# Minibinder contacts on a tryptophan-bearing glycosidase surface

The binder covers a largely helical patch on a glycosidase from Acetobacteraceae. Tryptophan and phenylalanine rings lie there among acidic and polar side chains, with neighbouring loops completing the surface.

Target sequence: MPKEAQTSPPACHAPHGTVPAPAPRRPSRRAARLLPLLLAAPLLLAPPAAAKETFTTLSAYSANDPKLIHQFEKWLGCPVPHLMVFTDQASWEGIGWPQWFIDQFRGLNKPVLWSVAMIPRHSSLKAAASGAYNRYYVTAAQALAKTKPWPDGTIKVRLGWEMNGDWFPWAARGKEKDFVATFRHIVDAFRSVSDKFRFEWNINYGEAMDPLKAYPGDSYVDVIGMDFYWKHQYLPNDPVKAFEAIRDNRYGLRFIEDFAAQRGKPTAYSEWGIQGDNAGPFIQLFRDWVGRHNVLYTNYWNHDADYQGQLSSGRWPDSEAAFREAFCPVPGGPAGISRGP

Starting minibinder, 93 residues: MEKFELFKKALKIANGDPEKFKEYMKKHFPQFSDDQLSRFYEYYLENPEFFLYFFLRRFGLIDPDDEEDREELEEFVEESEEDVEELKRRRRR

Here is the predicted structure of the unmutated complex.
Amino acid sequence: MPKEAQTSPPACHAPHGTVPAPAPRRPSRRAARLLPLLLAAPLLLAPPAAAKETFTTLSAYSANDPKLIHQFEKWLGCPVPHLMVFTDQASWEGIGWPQWFIDQFRGLNKPVLWSVAMIPRHSSLKAAASGAYNRYYVTAAQALAKTKPWPDGTIKVRLGWEMNGDWFPWAARGKEKDFVATFRHIVDAFRSVSDKFRFEWNINYGEAMDPLKAYPGDSYVDVIGMDFYWKHQYLPNDPVKAFEAIRDNRYGLRFIEDFAAQRGKPTAYSEWGIQGDNAGPFIQLFRDWVGRHNVLYTNYWNHDADYQGQLSSGRWPDSEAAFREAFCPVPGGPAGISRGP
Amino acid sequence: MEKFELFKKALKIANGDPEKFKEYMKKHFPQFSDDQLSRFYEYYLENPEFFLYFFLRRFGLIDPDDEEDREELEEFVEESEEDVEELKRRRRR
Repeated sequence: MPKEAQTSPPACHAPHGTVPAPAPRRPSRRAARLLPLLLAAPLLLAPPAAAKETFTTLSAYSANDPKLIHQFEKWLGCPVPHLMVFTDQASWEGIGWPQWFIDQFRGLNKPVLWSVAMIPRHSSLKAAASGAYNRYYVTAAQALAKTKPWPDGTIKVRLGWEMNGDWFPWAARGKEKDFVATFRHIVDAFRSVSDKFRFEWNINYGEAMDPLKAYPGDSYVDVIGMDFYWKHQYLPNDPVKAFEAIRDNRYGLRFIEDFAAQRGKPTAYSEWGIQGDNAGPFIQLFRDWVGRHNVLYTNYWNHDADYQGQLSSGRWPDSEAAFREAFCPVPGGPAGISRGP
Repeated sequence: MEKFELFKKALKIANGDPEKFKEYMKKHFPQFSDDQLSRFYEYYLENPEFFLYFFLRRFGLIDPDDEEDREELEEFVEESEEDVEELKRRRRR
């Protein structure tokens, strides 16, 4: 595997939201006494399109290795309902040829969130924005269109993740128009091949860049995603305070859920991670957060590369137990969070 | 680089015959199963450019950060596209 294809860069350059904003005001229980008057206003704000999911699926990144997914399932006690797989990022030819990864994961017989690089390291958003490389997106789509769809009949693709950072070739700061044009070229190329494709636009937690400058538009985005990691060098060591800091950051969990709800779109947390044996309360708070919002899927970063958060290790028994309780509540059942019928 | 030269030789020896490719590859790349080698050769014949750029880097036969290796890869891909096209012409005759 190419190094770039196997890892998401750590969010070591985020979060640069250095001062916690005052906690966003939530409707209180006293606001419920105003509910008759407020019902008209909330109805005007209600998302027009996406039904709330009753189950959020969980998977893991385990070094892009199908054998390690089996080990993760064994450790967890529940099968994962989907996979997240990175295709090649090293060249235009690699981006245009996901077949190796399709074949490597075919035997698991599960739908995949495909994380597809927008451009390789030695190219530029400006060049791709011109449309000069669209043939590679078309060939990638032709291969991906044949893969197993999700239960809703779709094939899900995450494009250009963490573009508000500075570590990927598709970093959008100062190149927002070229990022948007490239994203739209990819979407158009994929749609020319199949109407099954659905696209996640994804940001990194807490970066300084305003990610909305690089939003490709509602007709190009089906899922609004966020990656976040509990990084002890930037966040409190207390699990509750750390979760609240991530939640309430200017570009944190509340921001992404509010943005998605305003557009009637579901969210996803395509990468997240914790470290240490004190993460139980953090995991429980995140599980509760997912249960309160329209989240389609999440993937735990279960690997000690770039971010040392592998849970299937035995080194953090309290955190590991909390994770199993949160995401495998019925042993042998599907990994994820049920919100009930 | 030595593994890259062995791989190049495997493709030349094969000359369109997957069994010759697999026989030579098994000697020098014992980590690959017979089924994997068959699939590699199918990929090569169908899409030599895309397959070679992916395969040689993925399995460490070239260093993508080394300028000499990049130049050799580029030459070999051009040669391979010609070789595969010639094999297709032989079949049409």

At the start, binder helices 3 and 4 lie against target Trp97, Trp100 and Phe101 and reach the target's acidic Asp88, Glu93 and Asp103. All structures, and all verdicts on whether binding rises, falls or holds steady, come from computation rather than measurement. Each round applies one or more replacements to the running best and is compared with it.

## The target-facing side of helix 4

Round 1 makes the binder replacement Tyr53Ala, which is predicted to improve binding. Alanine rests against target Glu93 as tyrosine does, so the ring is unnecessary for that contact. Binder Glu49 also gains a salt bridge with target Arg135, perhaps because the smaller side chain lets helix 4 settle differently. Ala53 is carried forward.

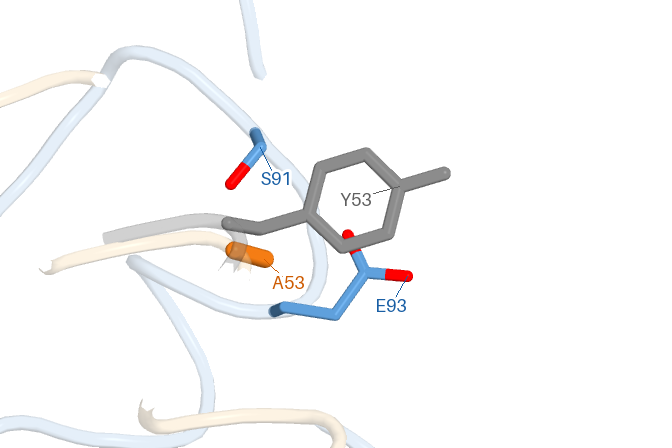
Binder Tyr53Ala beside target Ser91 and Glu93, with the old side chain in gray, the new one in orange and target residues in blue. Throughout, dashed lines are the polar contacts of just the one model drawn; some don't hold up in repeat predictions, and the text doesn't count them.

In round 2, Phe54Gly is predicted to impair binding severely. The binder's phenylalanine lies against target Asp88, Trp97, Trp100 and Phe101, whereas the glycine variant cannot be placed reliably. Glycine probably leaves a gap among the target's rings and may also loosen the helix. Phe54 stays.

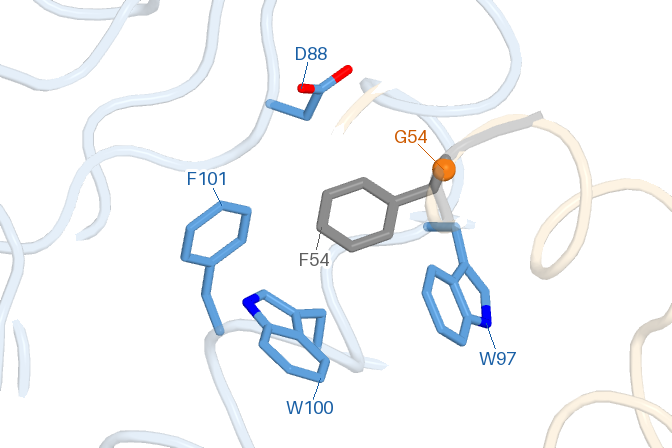
Phe54Gly laid onto the earlier design's pose, with target Asp88, Trp97, Trp100 and Phe101.

Round 3 tests Phe50Thr, and predicted binding is greatly impaired. Binder Phe50 spans target Glu93, Gly96, Trp97, Tyr136 and Thr139, but no dependable arrangement emerges with threonine. A short polar side chain seems a poor substitute across so broad a surface, and it is discarded.

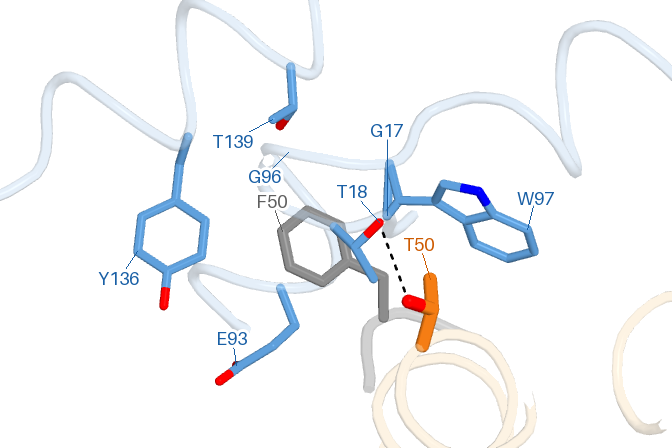
Phe50Thr with target residues including Glu93, Gly96, Trp97, Tyr136 and Thr139.

Phe54Ile, in round 4, is predicted to impair binding sharply. The ring's contacts with the target's aromatic cluster give way to an uncertain placement. Because isoleucine is hydrophobic yet fails as glycine does, position 54 appears to need the reach and flat shape of a ring. The running best is unchanged.

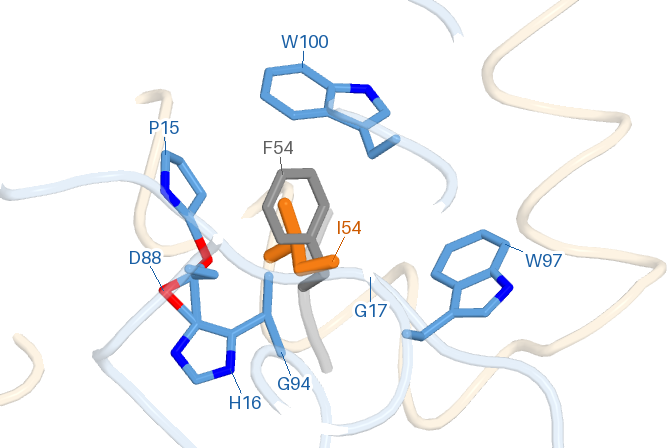
Phe54Ile with target residues including Asp88, Gly94, Trp97 and Trp100.

Round 5 introduces Ala53Arg, which is predicted to impair binding by a wide margin. Alanine touches target Glu93, and although arginine could in principle pair with that acid, the variant has no trustworthy bound position. Alanine outperforms both tyrosine and arginine, suggesting that small size matters more here than complementary charge. Ala53 remains.

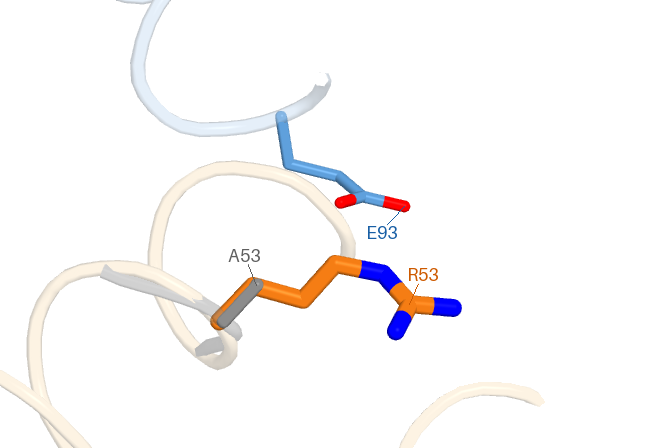
Ala53Arg superimposed on the earlier design's pose, next to target Glu93.

## Helices 3 and 4 around the target's aromatic rings

Round 6 makes Phe40Ile in binder helix 3, and predicted binding improves. Both side chains lean on target Trp100, while binder Arg58 picks up a contact with target Phe101. The more compact isoleucine may preserve the nonpolar contact while letting helix 4 fit more closely. This design, with Ile40 and Ala53, becomes the running best.

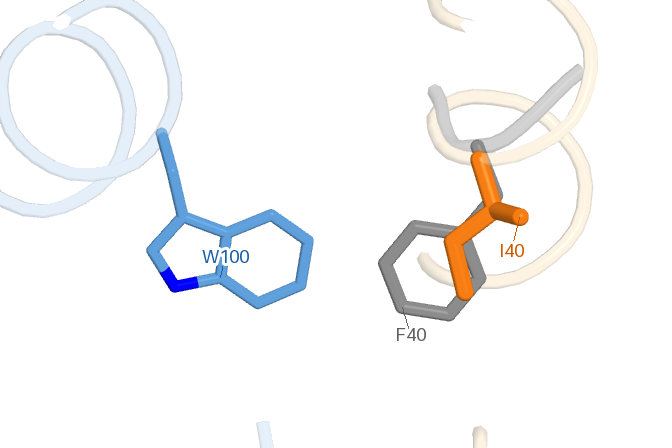
Phe40Ile beside target Trp100.

Round 7 combines Gln36Trp/Arg39His/Phe51Val/Asp65Asn, a set predicted to impair binding heavily. Beforehand, binder Gln36 has no persistent partner and Arg39 only grazes target Asp103. Binder Phe51 rests on target Trp97, and the binder's loop residue Asp65 hydrogen-bonds to target His122. The variant's placement is unresolved. Disturbing the Trp97 or His122 contact is a plausible cause, but no single replacement can be blamed, and all are dropped.

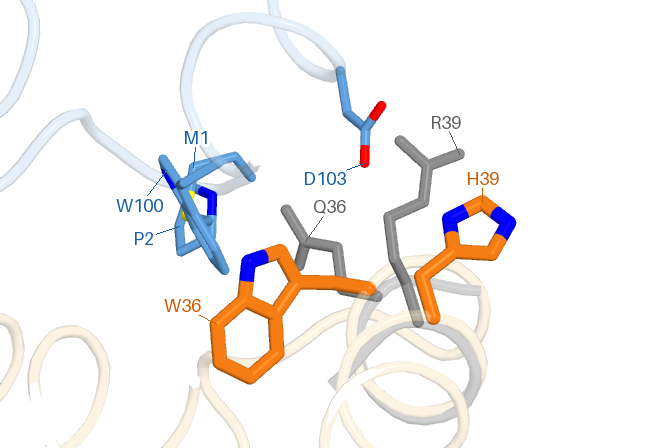
Gln36Trp and Arg39His laid onto the earlier design's pose, with target residues including Trp100 and Asp103.

With Phe50Ser in round 8, the prediction is a large impairment of binding. Phenylalanine's broad footprint shrinks to a glancing touch on target Trp97, and the binder shifts. Binder Phe32 now meets target Trp100, binder Gln36 hydrogen-bonds to target Gln104, and binder Glu49 escapes the like charge of target Glu93. However, binder Arg57 loses both its salt bridge with target Asp88 and its contact with target Ala90. The losses apparently outweigh the gains, and serine is not kept.

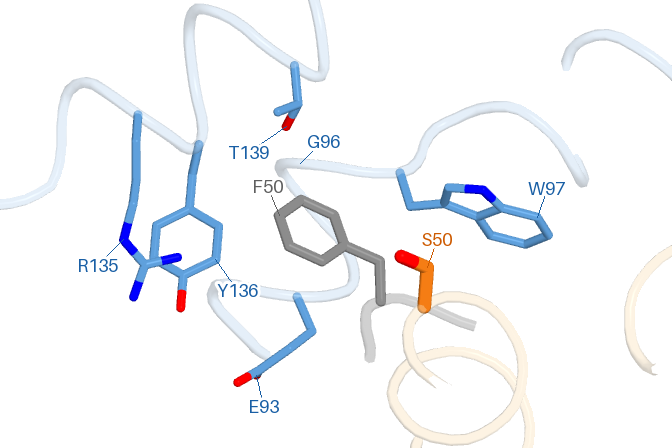
Phe50Ser with target Glu93, Gly96, Trp97, Arg135, Tyr136 and Thr139.

Round 9 tests Arg58Leu in helix 4, which is predicted to impair binding strongly. Arginine lies against target Phe101, while the leucine variant yields no reliable complex. Arginine's long chain and flat, charged tip can both suit an aromatic neighbour, so leucine may lack the necessary reach or polarity. Arg58 is retained.

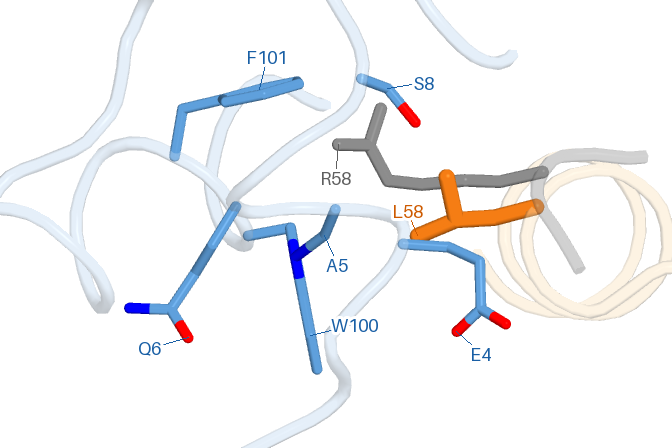
Arg58Leu with target residues including Trp100 and Phe101.

In round 10, Tyr43His in helix 3 greatly impairs predicted binding. Tyrosine contacts target Trp97, Trp100 and Asp103, forming a hydrogen bond to the last. Histidine keeps that bond and the Trp97 contact and touches target Gln99, but no longer packs against Trp100 or Asp103. The hydrogen bond alone therefore seems insufficient without the larger ring's coverage. Tyr43 stays.

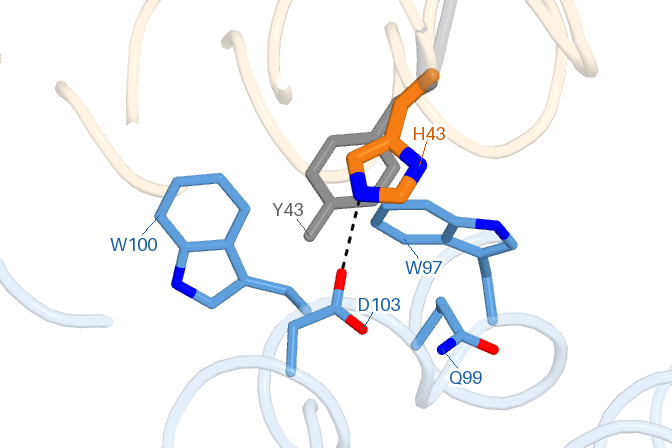
Tyr43His among target Trp97, Gln99, Trp100 and Asp103.

## The polar rim and adjoining contacts

Round 11 reverses a charge in helix 4 with Glu49Lys, and this is predicted to impair binding. Glutamate sits near the like-charged target Glu93 but forms a salt bridge with target Arg135. Lysine gives up that bridge and merely brushes Glu93, while binder Arg58 loses contact with target Phe101. Relieving the repulsion does not appear to repay these losses, and Glu49 is kept.

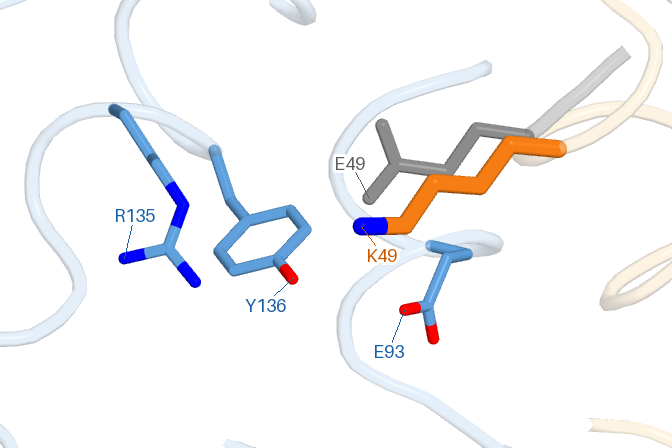
Glu49Lys near target Glu93, Arg135 and Tyr136.

Round 12 applies Arg39Leu/Phe50Pro/Pro64Leu/Arg92Gly, which together are predicted to improve binding. Binder Leu39 sits against target Asp103, which arginine only skims, while binder Pro50 retains just target Trp97 from phenylalanine's footprint. In the binder's loops, Leu64 makes a faint new contact with target Ser91, and position 92 has no lasting partner before or after. The binder shifts, bringing its Phe32 and Gln36 onto target Trp100, with Gln36 also hydrogen-bonding to target Gln104. Binder Glu49 is no longer close to target Glu93.

Similar gains accompany Phe50Ser, so they do not by themselves explain the outcome. Proline is less polar than serine or threonine and often suits the beginning of a helix, but the other replacements may instead be compensating for it. None can be credited alone, and all four pass into the running best.

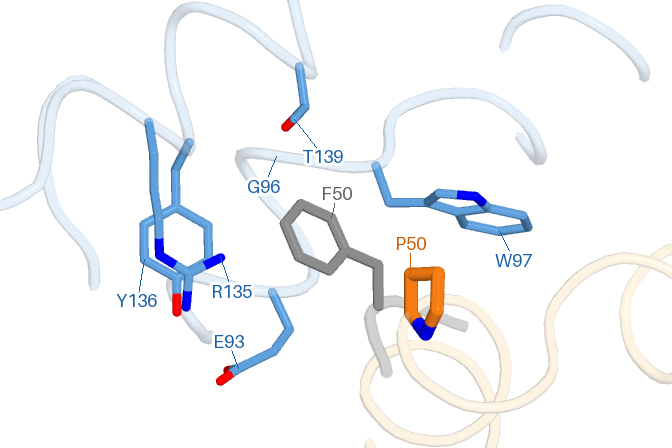
Phe50Pro with target Glu93, Gly96, Trp97, Arg135, Tyr136 and Thr139.

For Gln36Asp/Phe51Val/Phe59Val/Asp65Glu in round 13, predicted binding is severely impaired. In the running best, binder Gln36 engages target Trp100 and Gln104, binder Phe51 and Phe59 cover target Trp97 and Trp100 respectively, and binder Asp65 bonds to target His122. The variant finds no convincing placement. The valines probably cover the tryptophans poorly, and either polar replacement could disrupt a hydrogen bond, but these effects cannot be separated. The set is discarded.

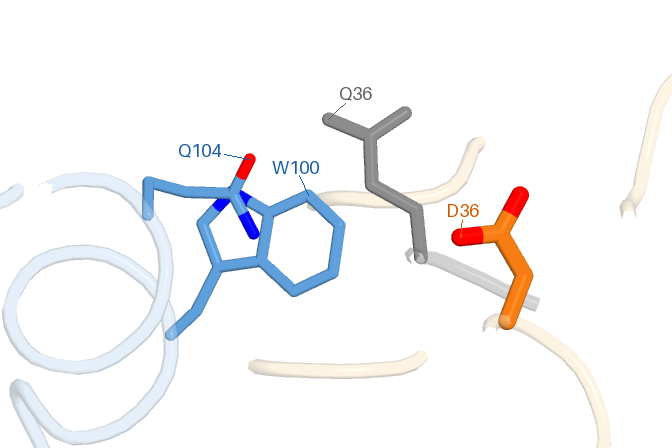
Gln36Asp overlaid on the earlier design's pose, with target Trp100 and Gln104.

Round 14 makes the loop replacement Asp65Gln, which is predicted to impair binding greatly. The hydrogen bond to target His122 disappears, glutamine finds no stable partner, and the binder moves. The short, charged aspartate may help fix the binder's position, although length and charge change together here. Asp65 is retained.

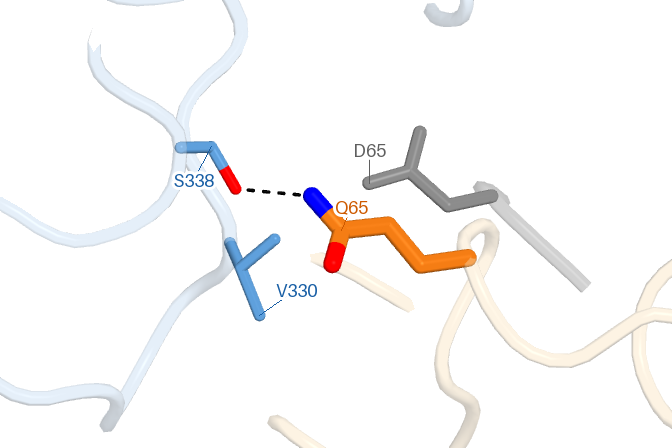
Asp65Gln with the old binder laid onto the new pose, showing target Val330 and Ser338.

## The interface as a whole

The overall best design comes from round 12 and carries Arg39Leu/Phe40Ile/Phe50Pro/Tyr53Ala/Pro64Leu/Arg92Gly. It is predicted to bind far better than the starting design, and its interface is modelled with confidence.

Final sequence: MEKFELFKKALKIANGDPEKFKEYMKKHFPQFSDDQLSLIYEYYLENPEPFLAFFLRRFGLIDLDDEEDREELEEFVEESEEDVEELKRRRGR

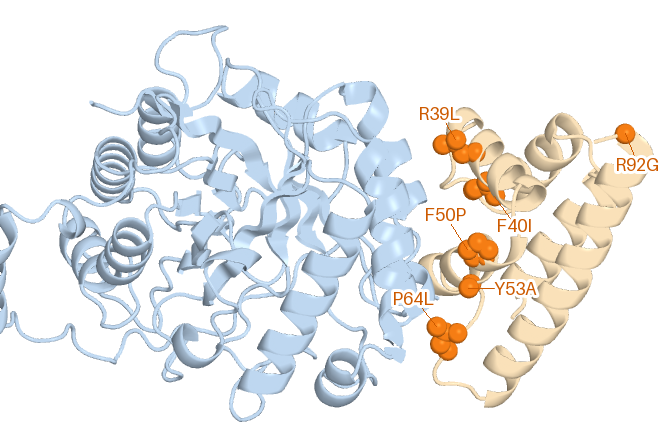
The whole final complex, with the target in pale blue, the binder in pale orange and side chains that differ from the start as orange spheres.

The predictions favor a binder that covers target Trp97, Trp100 and Phe101 with well-fitted side chains. Single replacements support phenylalanine at binder position 54, arginine at 58, the compact hydrophobic isoleucine at 40, and tyrosine at 43, where ring packing accompanies a hydrogen bond to target Asp103. Binder Phe51 and Phe59 also cover the tryptophans, though they are tested only in combinations. Around this core, the predictions favor a small binder residue at 53, glutamate over lysine at 49, and aspartate at 65 facing target His122.

They disfavor shrinking the binder's rings at 43 or 54, placing serine or threonine at 50, and adding positive charge at 49 or 53 simply because target Glu93 is near. Position 50 does best with a nonpolar residue against target Trp97, either phenylalanine or, alongside its accompanying replacements, proline.